# Substitutions in a nanobody modelled against a HicB-like antitoxin

Target, a bacterial HicB-like antitoxin domain-containing protein: MRYLIVIEKTDTGYSAYSPDLSGCVATGATEVEVTQNMQEAIAFHLEGLQLEGLEIPQPSVSSAYVEIAA

Starting nanobody, numbered sequentially along the chain: QVQLVESGGGSVQAGGSLRLSCAASGRTDSINAYAWFRQAPGKERENVAVILSSNGRTYYAESVKGRFTISRDNAKNTVYLQMNSLKPEDTAVYYCAAGDSTFYTVYYELFYDYWGQGTQVTVSS

The predicted pose of the binder on its target:
Amino acid sequence: MRYLIVIEKTDTGYSAYSPDLSGCVATGATEVEVTQNMQEAIAFHLEGLQLEGLEIPQPSVSSAYVEIAA
Amino acid sequence: QVQLVESGGGSVQAGGSLRLSCAASGRTDSINAYAWFRQAPGKERENVAVILSSNGRTYYAESVKGRFTISRDNAKNTVYLQMNSLKPEDTAVYYCAAGDSTFYTVYYELFYDYWGQGTQVTVSS
């Protein structure tokens, strides 16, 4: 199962979130680090949903780049 | 090394509003997230709202979405919780929390290392 994550540059590094998983976030100094931390965040988030008896959101979001003439 | 002091609690009628403040002091430059939690009598403490220091993103429990707003004033090093359309179910002790973890989820409070002493909010019908 794969969730899309969005990585954002910040003043001190990177942060990440998933459009399918509200309230699940990570930070890191590099893109690799923030990706690893987000994987851990998602694992805890899904465990938390199960423990609360809540429905697990299924991956439903995709992303694309579009080219715009400068 | 980080101290959090809540204020602004009190009694209000249902439908009313309150604004809570959380003054942070000490070594706050390492804090990655601030949060508000609440604990009603006989219930477990629950996360209400989170704000990230890095980009200001916010997250809310479903029970308060649209009614509560978390914000931060970086210059004053103060975190706020604006509570509108209050209901008797919002009656609880509200806690400010802060942590330096590299990740968070709203379902676990173990990521927050620093806690205030709490401020009581009472909503009467």

The target site combined strands carrying Glu8, Ser15, Tyr17 and Cys24 to Gly28 with a helical face running from Asn37 to Leu51. The binder's CDR2 lay over the strands, while CDR3 paired backbone to backbone with target Gly23, Val25 and Thr27 and set its side chains against the helix.

All structures and outcomes here were computed, and no affinity was measured. Each design was built from and compared with the reference, the best design up to that point.

## 1. L52T, N55K, R57N, Y107T

In CDR2, Leu52 touched target Val25, Asn55 hydrogen-bonded to Glu8 and Ser15, and Arg57 formed a salt bridge with Glu8. In CDR3, Tyr107 lay against the helix. Once these substitutions were introduced, the nanobody became a weaker predicted binder. It could not be placed reliably, and no single substitution could be blamed.

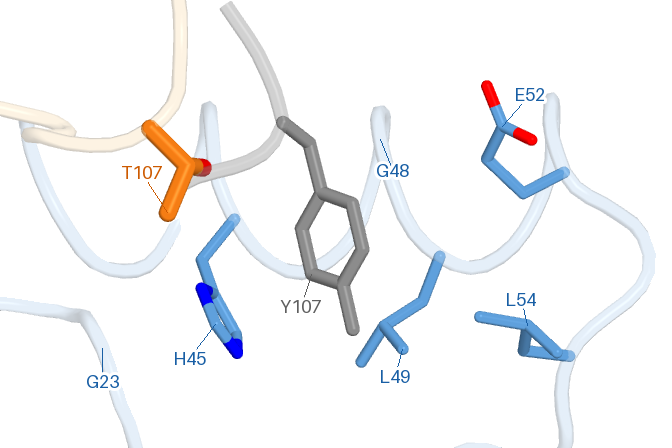
Y107T near target His45, Gly48 and Leu49, overlaid on the earlier pose, with the old side chain gray, the new one orange and target residues blue. Throughout, dashed lines are the polar contacts of just the one model drawn; the discussion ignores those that don't recur across predictions.

## 2. S54A

Ser54 in CDR2 rested against target loop residue Thr10. The variant was predicted to perform on par with the reference and was not kept. Alanine preserved the contact, suggesting that the hydroxyl contributed little.

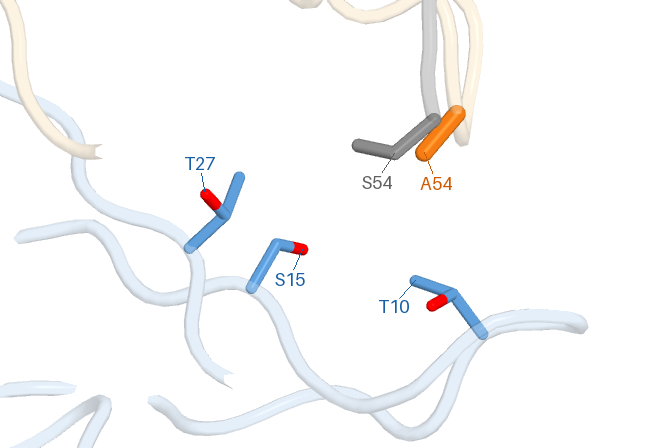
S54A with target Thr10, Ser15 and Thr27.

## 3. S54T, R57K, Y59H, Y104N

Binder Ser54 touched target Thr10, Arg57 met Glu8 and Tyr17, Tyr59 covered Gly23 and Val25, and Tyr104 paired with Val25. So edited, the nanobody was expected to bind less strongly. No dependable pose emerged; smaller side chains at 59 and 104 may have left the strand less covered, but none was tested alone.

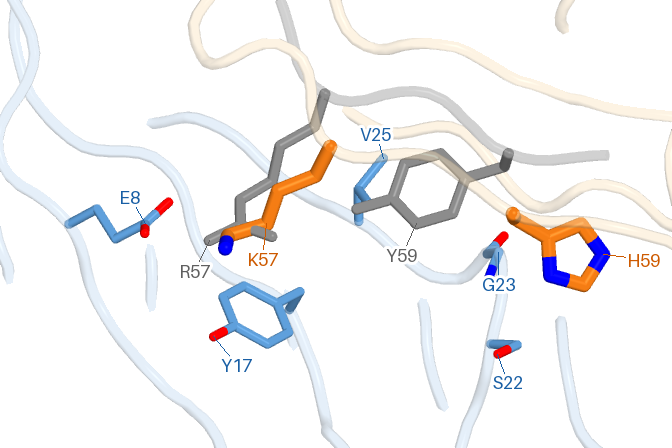
Y59H and R57K with target Glu8, Tyr17, Gly23 and Val25.

## 4. F111Y

Phe111 in CDR3 lay against Phe44 of the target helix. The computed outcome was negative for binding, and the model gave no trustworthy pose. The added hydroxyl may have been hard to accommodate in a nonpolar cluster.

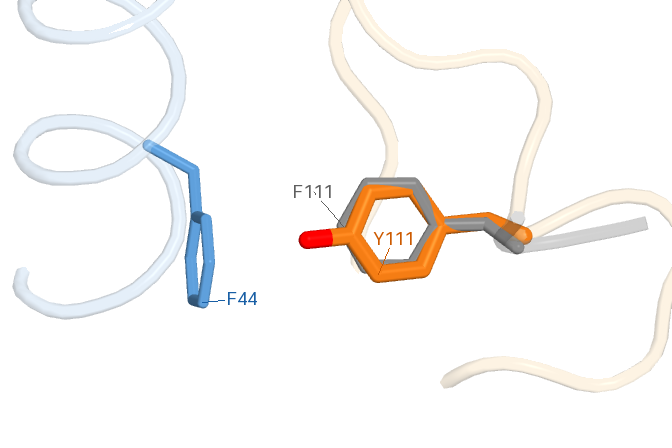
F111Y beside target Phe44.

## 5. F103I

Phe103 in CDR3 sat between target strand residue Ala26 and helix residues Glu40, Ala41 and Phe44. In predicted binding, the advantage went to the variant by a wide margin, and it became the reference. Ile103 kept Glu40 and Ala41, gave up Ala26 and Phe44, and reached Asn37. A compact, branched side chain probably fitted the helix better than the ring.

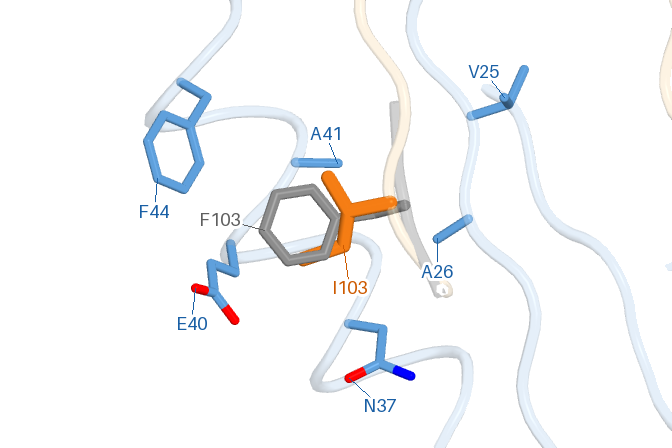
F103I with target Ala26, Asn37, Glu40, Ala41 and Phe44.

## 6. L52I

Binder Leu52 contacted target Val25. With isoleucine there, the nanobody was modelled as neither a tighter nor a weaker binder, and leucine stayed. The similarly nonpolar isomer kept the contact, although binder Thr102 lost its hydrogen bond to target Asn37.

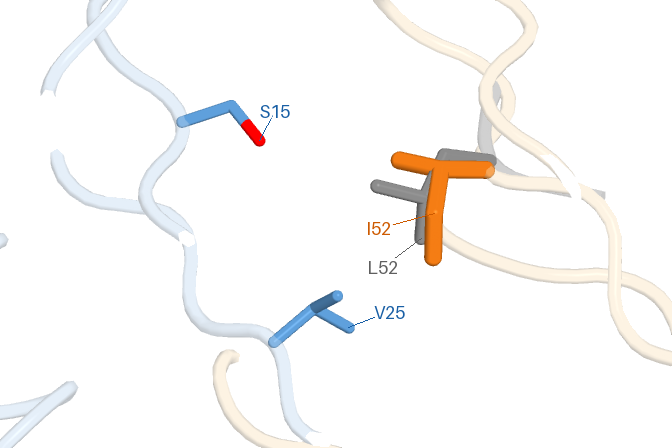
L52I with target Ser15 and Val25.

## 7. T105V

Thr105 in CDR3 touched target Phe44 and hydrogen-bonded to His45. The variant was predicted to outperform the reference and replaced it. Val105 lost the hydrogen bond but touched Ala41 as well as Phe44 and His45, suggesting that this spot suited a methyl better than a hydroxyl. Binder Tyr107 also shifted from the helix to hydrogen-bond with target Ser22, which may have contributed.

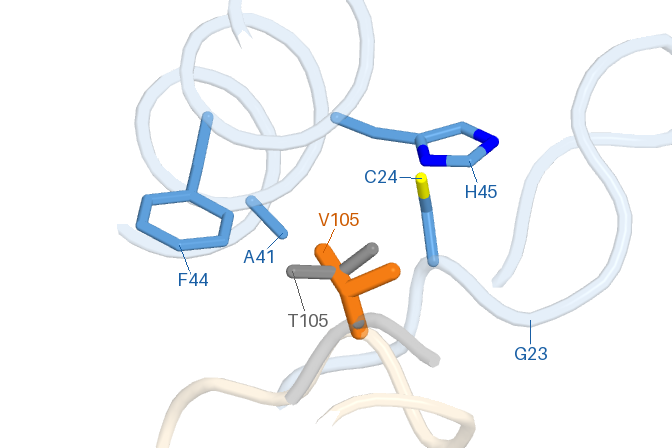
T105V with target Ala41, Phe44 and His45.

## 8. Y59V, T102N, Y107L, L110K

Binder Tyr59 covered target Gly23 and Val25, Thr102 paired with the Thr27 backbone, Tyr107 engaged Ser22 and Gly23, and Leu110 touched Phe44. With these substitutions the nanobody was expected to bind more strongly, and all four were carried forward.

Val59 and Lys110 kept their predecessors' contacts. Asn102 added hydrogen bonding and packing with target Thr27, and Leu107 settled against His45, Gly48 and Leu49. A closer fit to either strand or helix could explain the gain, but this design did not separate them.

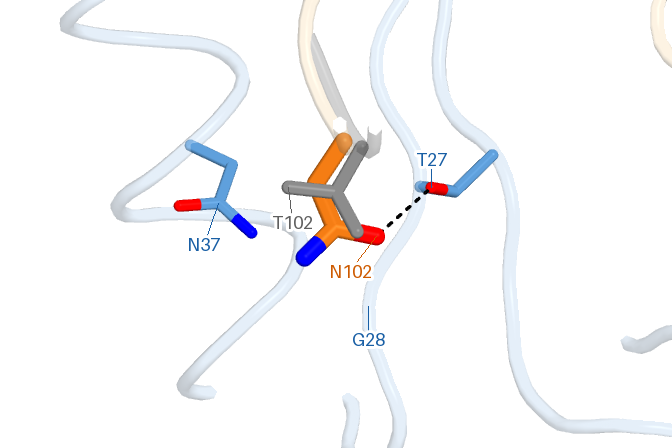
T102N with target Thr27, Gly28 and Asn37.

## 9. N55H, N102Y, L107Y, F111L

Binder Asn55 hydrogen-bonded to target Glu8 and Ser15, and Asn102 to Thr27, while Leu107 and Phe111 lay on the helix. The computed outcome was strongly negative for binding. His55 and Tyr102 lost those side-chain hydrogen bonds, Tyr107 stayed on the helix, and Leu111 made no lasting contact. Binder Tyr108 also released target Glu47, and Lys110 left Phe44. The losses probably added up.

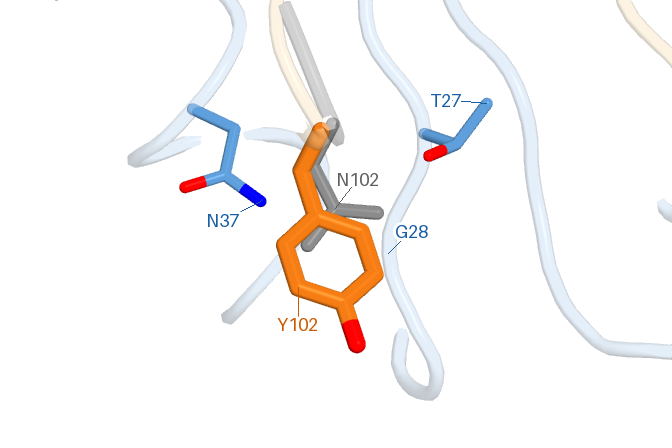
N102Y with target Thr27, Gly28 and Asn37.

## 10. S54A

Binder Ser54 touched target Thr10 in this reference too. Predicted binding was a tie, and serine was retained. Alanine again held the contact, so the hydroxyl appeared dispensable in both backgrounds.

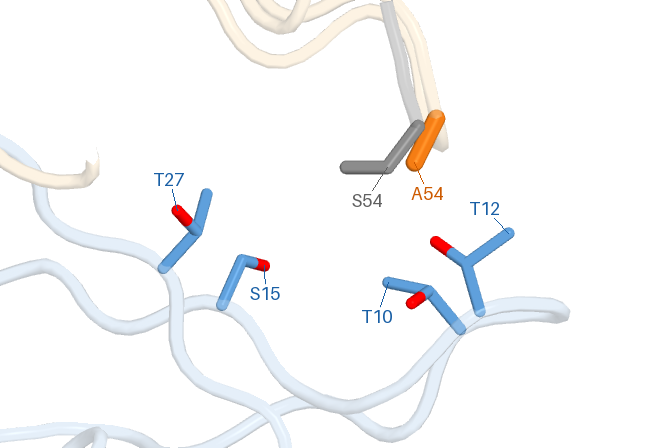
S54A with target Thr10, Thr12, Ser15 and Thr27.

## 11. V59I, Y104W, L107Q, Y108V

Binder Val59 and Tyr104 met the target around Val25, Leu107 lay on the helix, and Tyr108 touched Phe44 while hydrogen-bonding to Glu47 and the Gly48 backbone. Once these were replaced, the nanobody became a much weaker predicted binder.

Trp104 kept the backbone pairing and leaned on target Val25, but Ile59 only grazed Ser22 and Val25. Gln107 traded its packing for a hydrogen bond to His45, and Val108 retained only Phe44. Reduced coverage of the helix was a plausible cause, though not an isolated one.

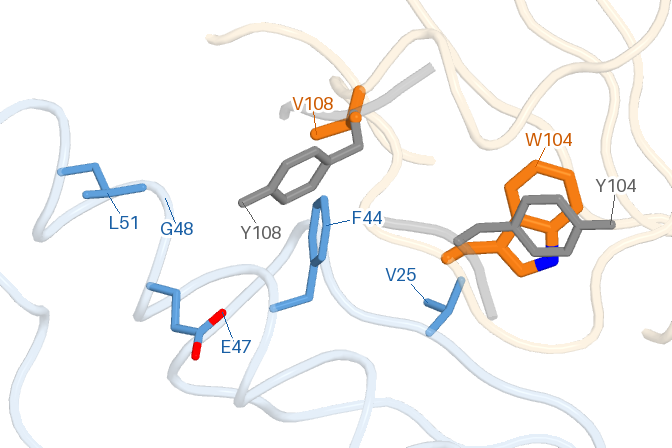
Y108V and Y104W with target Val25, Phe44, Glu47 and Gly48.

## 12. V59Y

Binder Val59 contacted target Gly23 and Val25. The variant, which restored the starting residue, was predicted to perform far worse than the reference. Tyr59 touched only Val25, and other binder contacts disappeared: Leu52 with target Thr27, Arg57 with Val25, and framework Glu62 with Ser22. In this background the larger ring probably kept CDR2 from seating closely.

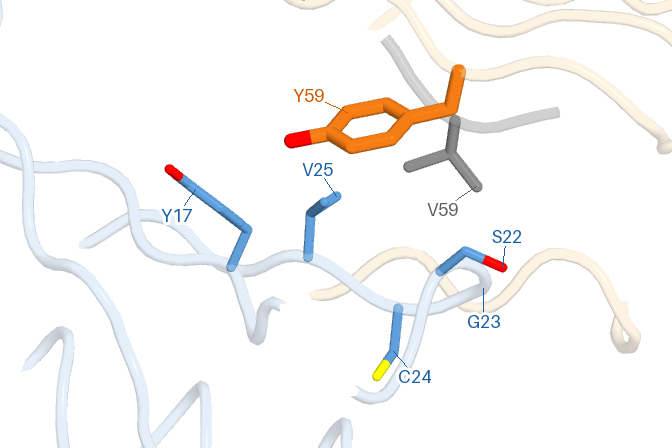
V59Y with target Ser22, Gly23 and Val25.

## 13. L107Y

Binder Leu107 lay against target His45, Gly48 and Leu49. With tyrosine there, the nanobody was expected to bind just as strongly, and leucine stayed. Tyr107 kept those contacts and reached target Glu52 and Leu54, while binder Tyr108 lost its hydrogen bond to Gly48. The position seemed to accept either large side chain, so L107Y alone was unlikely to explain design 9.

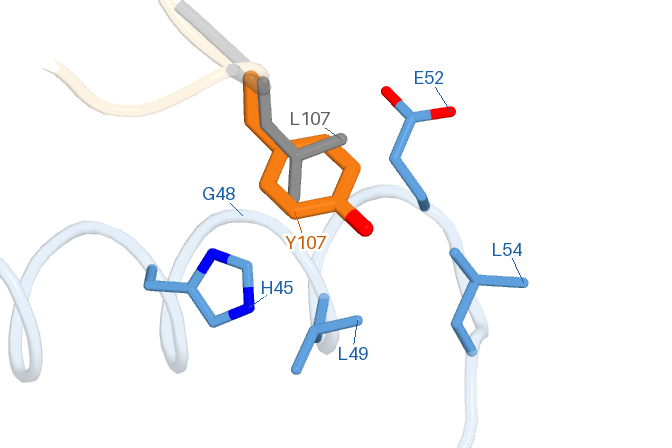
L107Y with target His45, Gly48, Leu49, Glu52 and Leu54.

## 14. L52W, R57Y, S101V, V105I

Binder Leu52 touched target Val25 and Thr27, Arg57 formed the Glu8 salt bridge, Ser101 brushed Thr27, and Val105 met the helix. The computed outcome was sharply negative for binding, with no reliable placement. Added bulk and removal of the charge pair were both possible causes.

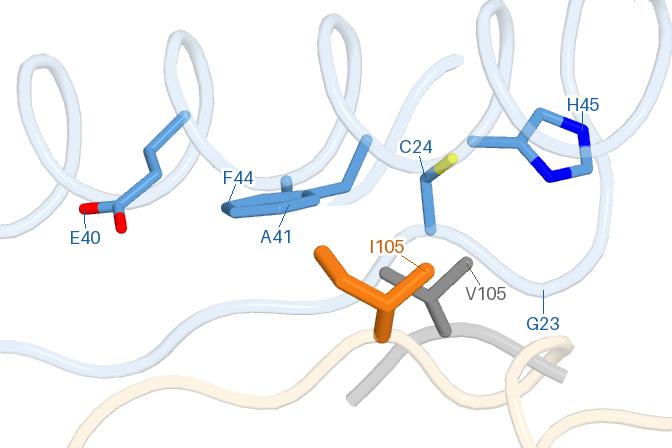
V105I with target Ala41, Phe44 and His45.

## 15. V59Y, N102V, I103Y, V105S

Binder Val59 and Asn102 lay along the target from Gly23 to Thr27, while Ile103 and Val105 flanked Ala41. In predicted binding, the reference held a large advantage. Val102 kept the backbone pairing but lost the side-chain bond to target Thr27, Tyr103 exchanged Asn37 for Ala26, and Ser105 hydrogen-bonded to His45 but left Ala41. Tyr59 touched Gly23 and Val25, yet it had been costly alone, so the share of the others remained uncertain.

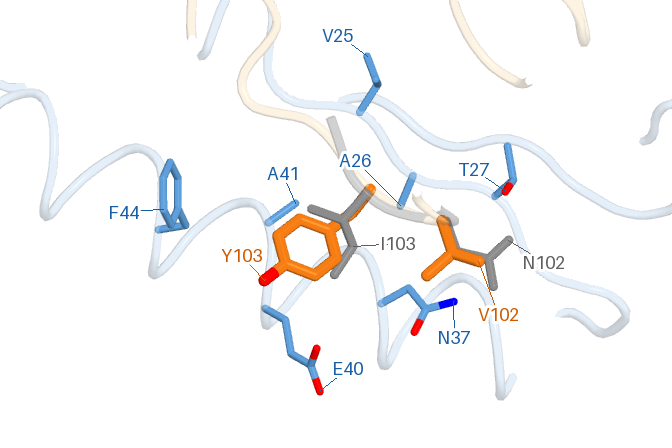
I103Y and N102V with target Ala26, Thr27, Asn37, Glu40 and Ala41.

## 16. L52R

Binder Leu52 rested on target Val25 and Thr27. Once arginine was introduced, the nanobody became a far weaker predicted binder and had no credible pose. A long, charged side chain probably suited this largely nonpolar contact poorly, whereas isoleucine had been tolerated.

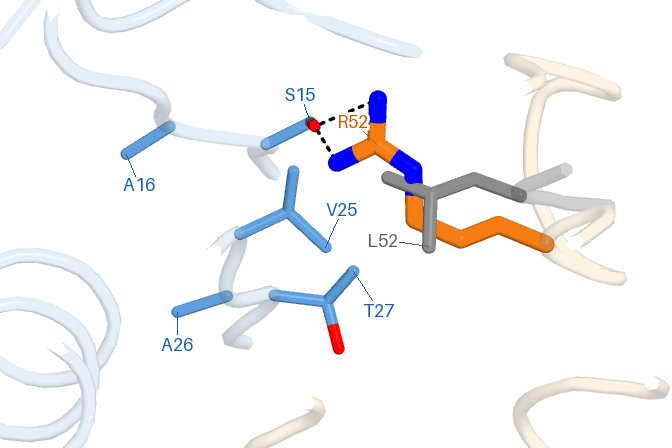
L52R with target Ser15, Val25 and Thr27.

## Final design

Design 8 was the best overall, carrying Y59V, T102N, F103I, T105V, Y107L and L110K. Its interface was modelled with confidence, and its predicted binding was far better than that of the starting nanobody.

Final sequence: QVQLVESGGGSVQAGGSLRLSCAASGRTDSINAYAWFRQAPGKERENVAVILSSNGRTVYAESVKGRFTISRDNAKNTVYLQMNSLKPEDTAVYYCAAGDSNIYVVLYEKFYDYWGQGTQVTVSS

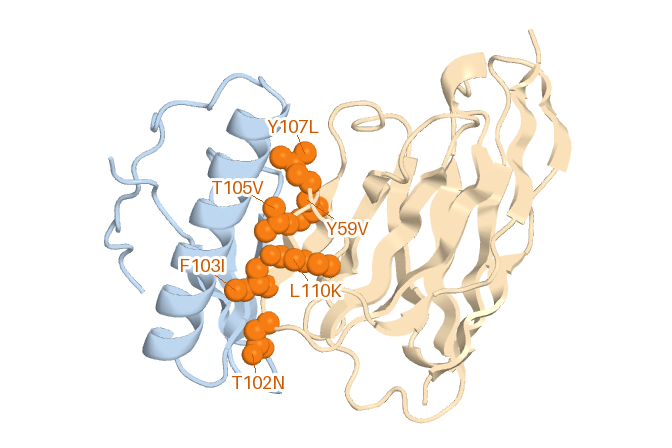
The final complex, with the target pale blue, the binder pale orange and side chains differing from the start as orange spheres.

## What the predictions favored

The predictions favored a CDR3 whose residues 102, 104 and 106 paired with the backbone of target Thr27, Val25 and Gly23, with compact, branched nonpolar residues facing the helix around Ala41. Binder Ile103 gave a large gain and Val105 a clear one. Position 107 accepted leucine or tyrosine, and Phe111 was preferred to tyrosine beside target Phe44.

In CDR2, target Val25 was best served by leucine or isoleucine at binder position 52 and, in the final background, valine at 59. Position 54 took serine or alanine.

The best design also kept polar contacts from binder Asn55 and Arg57 to target Glu8, Asn102 to Thr27, and Tyr108 to Glu47. These residues were changed only in combination, so their individual value was less certain. The clearest choices to avoid were arginine at binder position 52, phenylalanine at 103, tyrosine at 111, and a return to tyrosine at 59.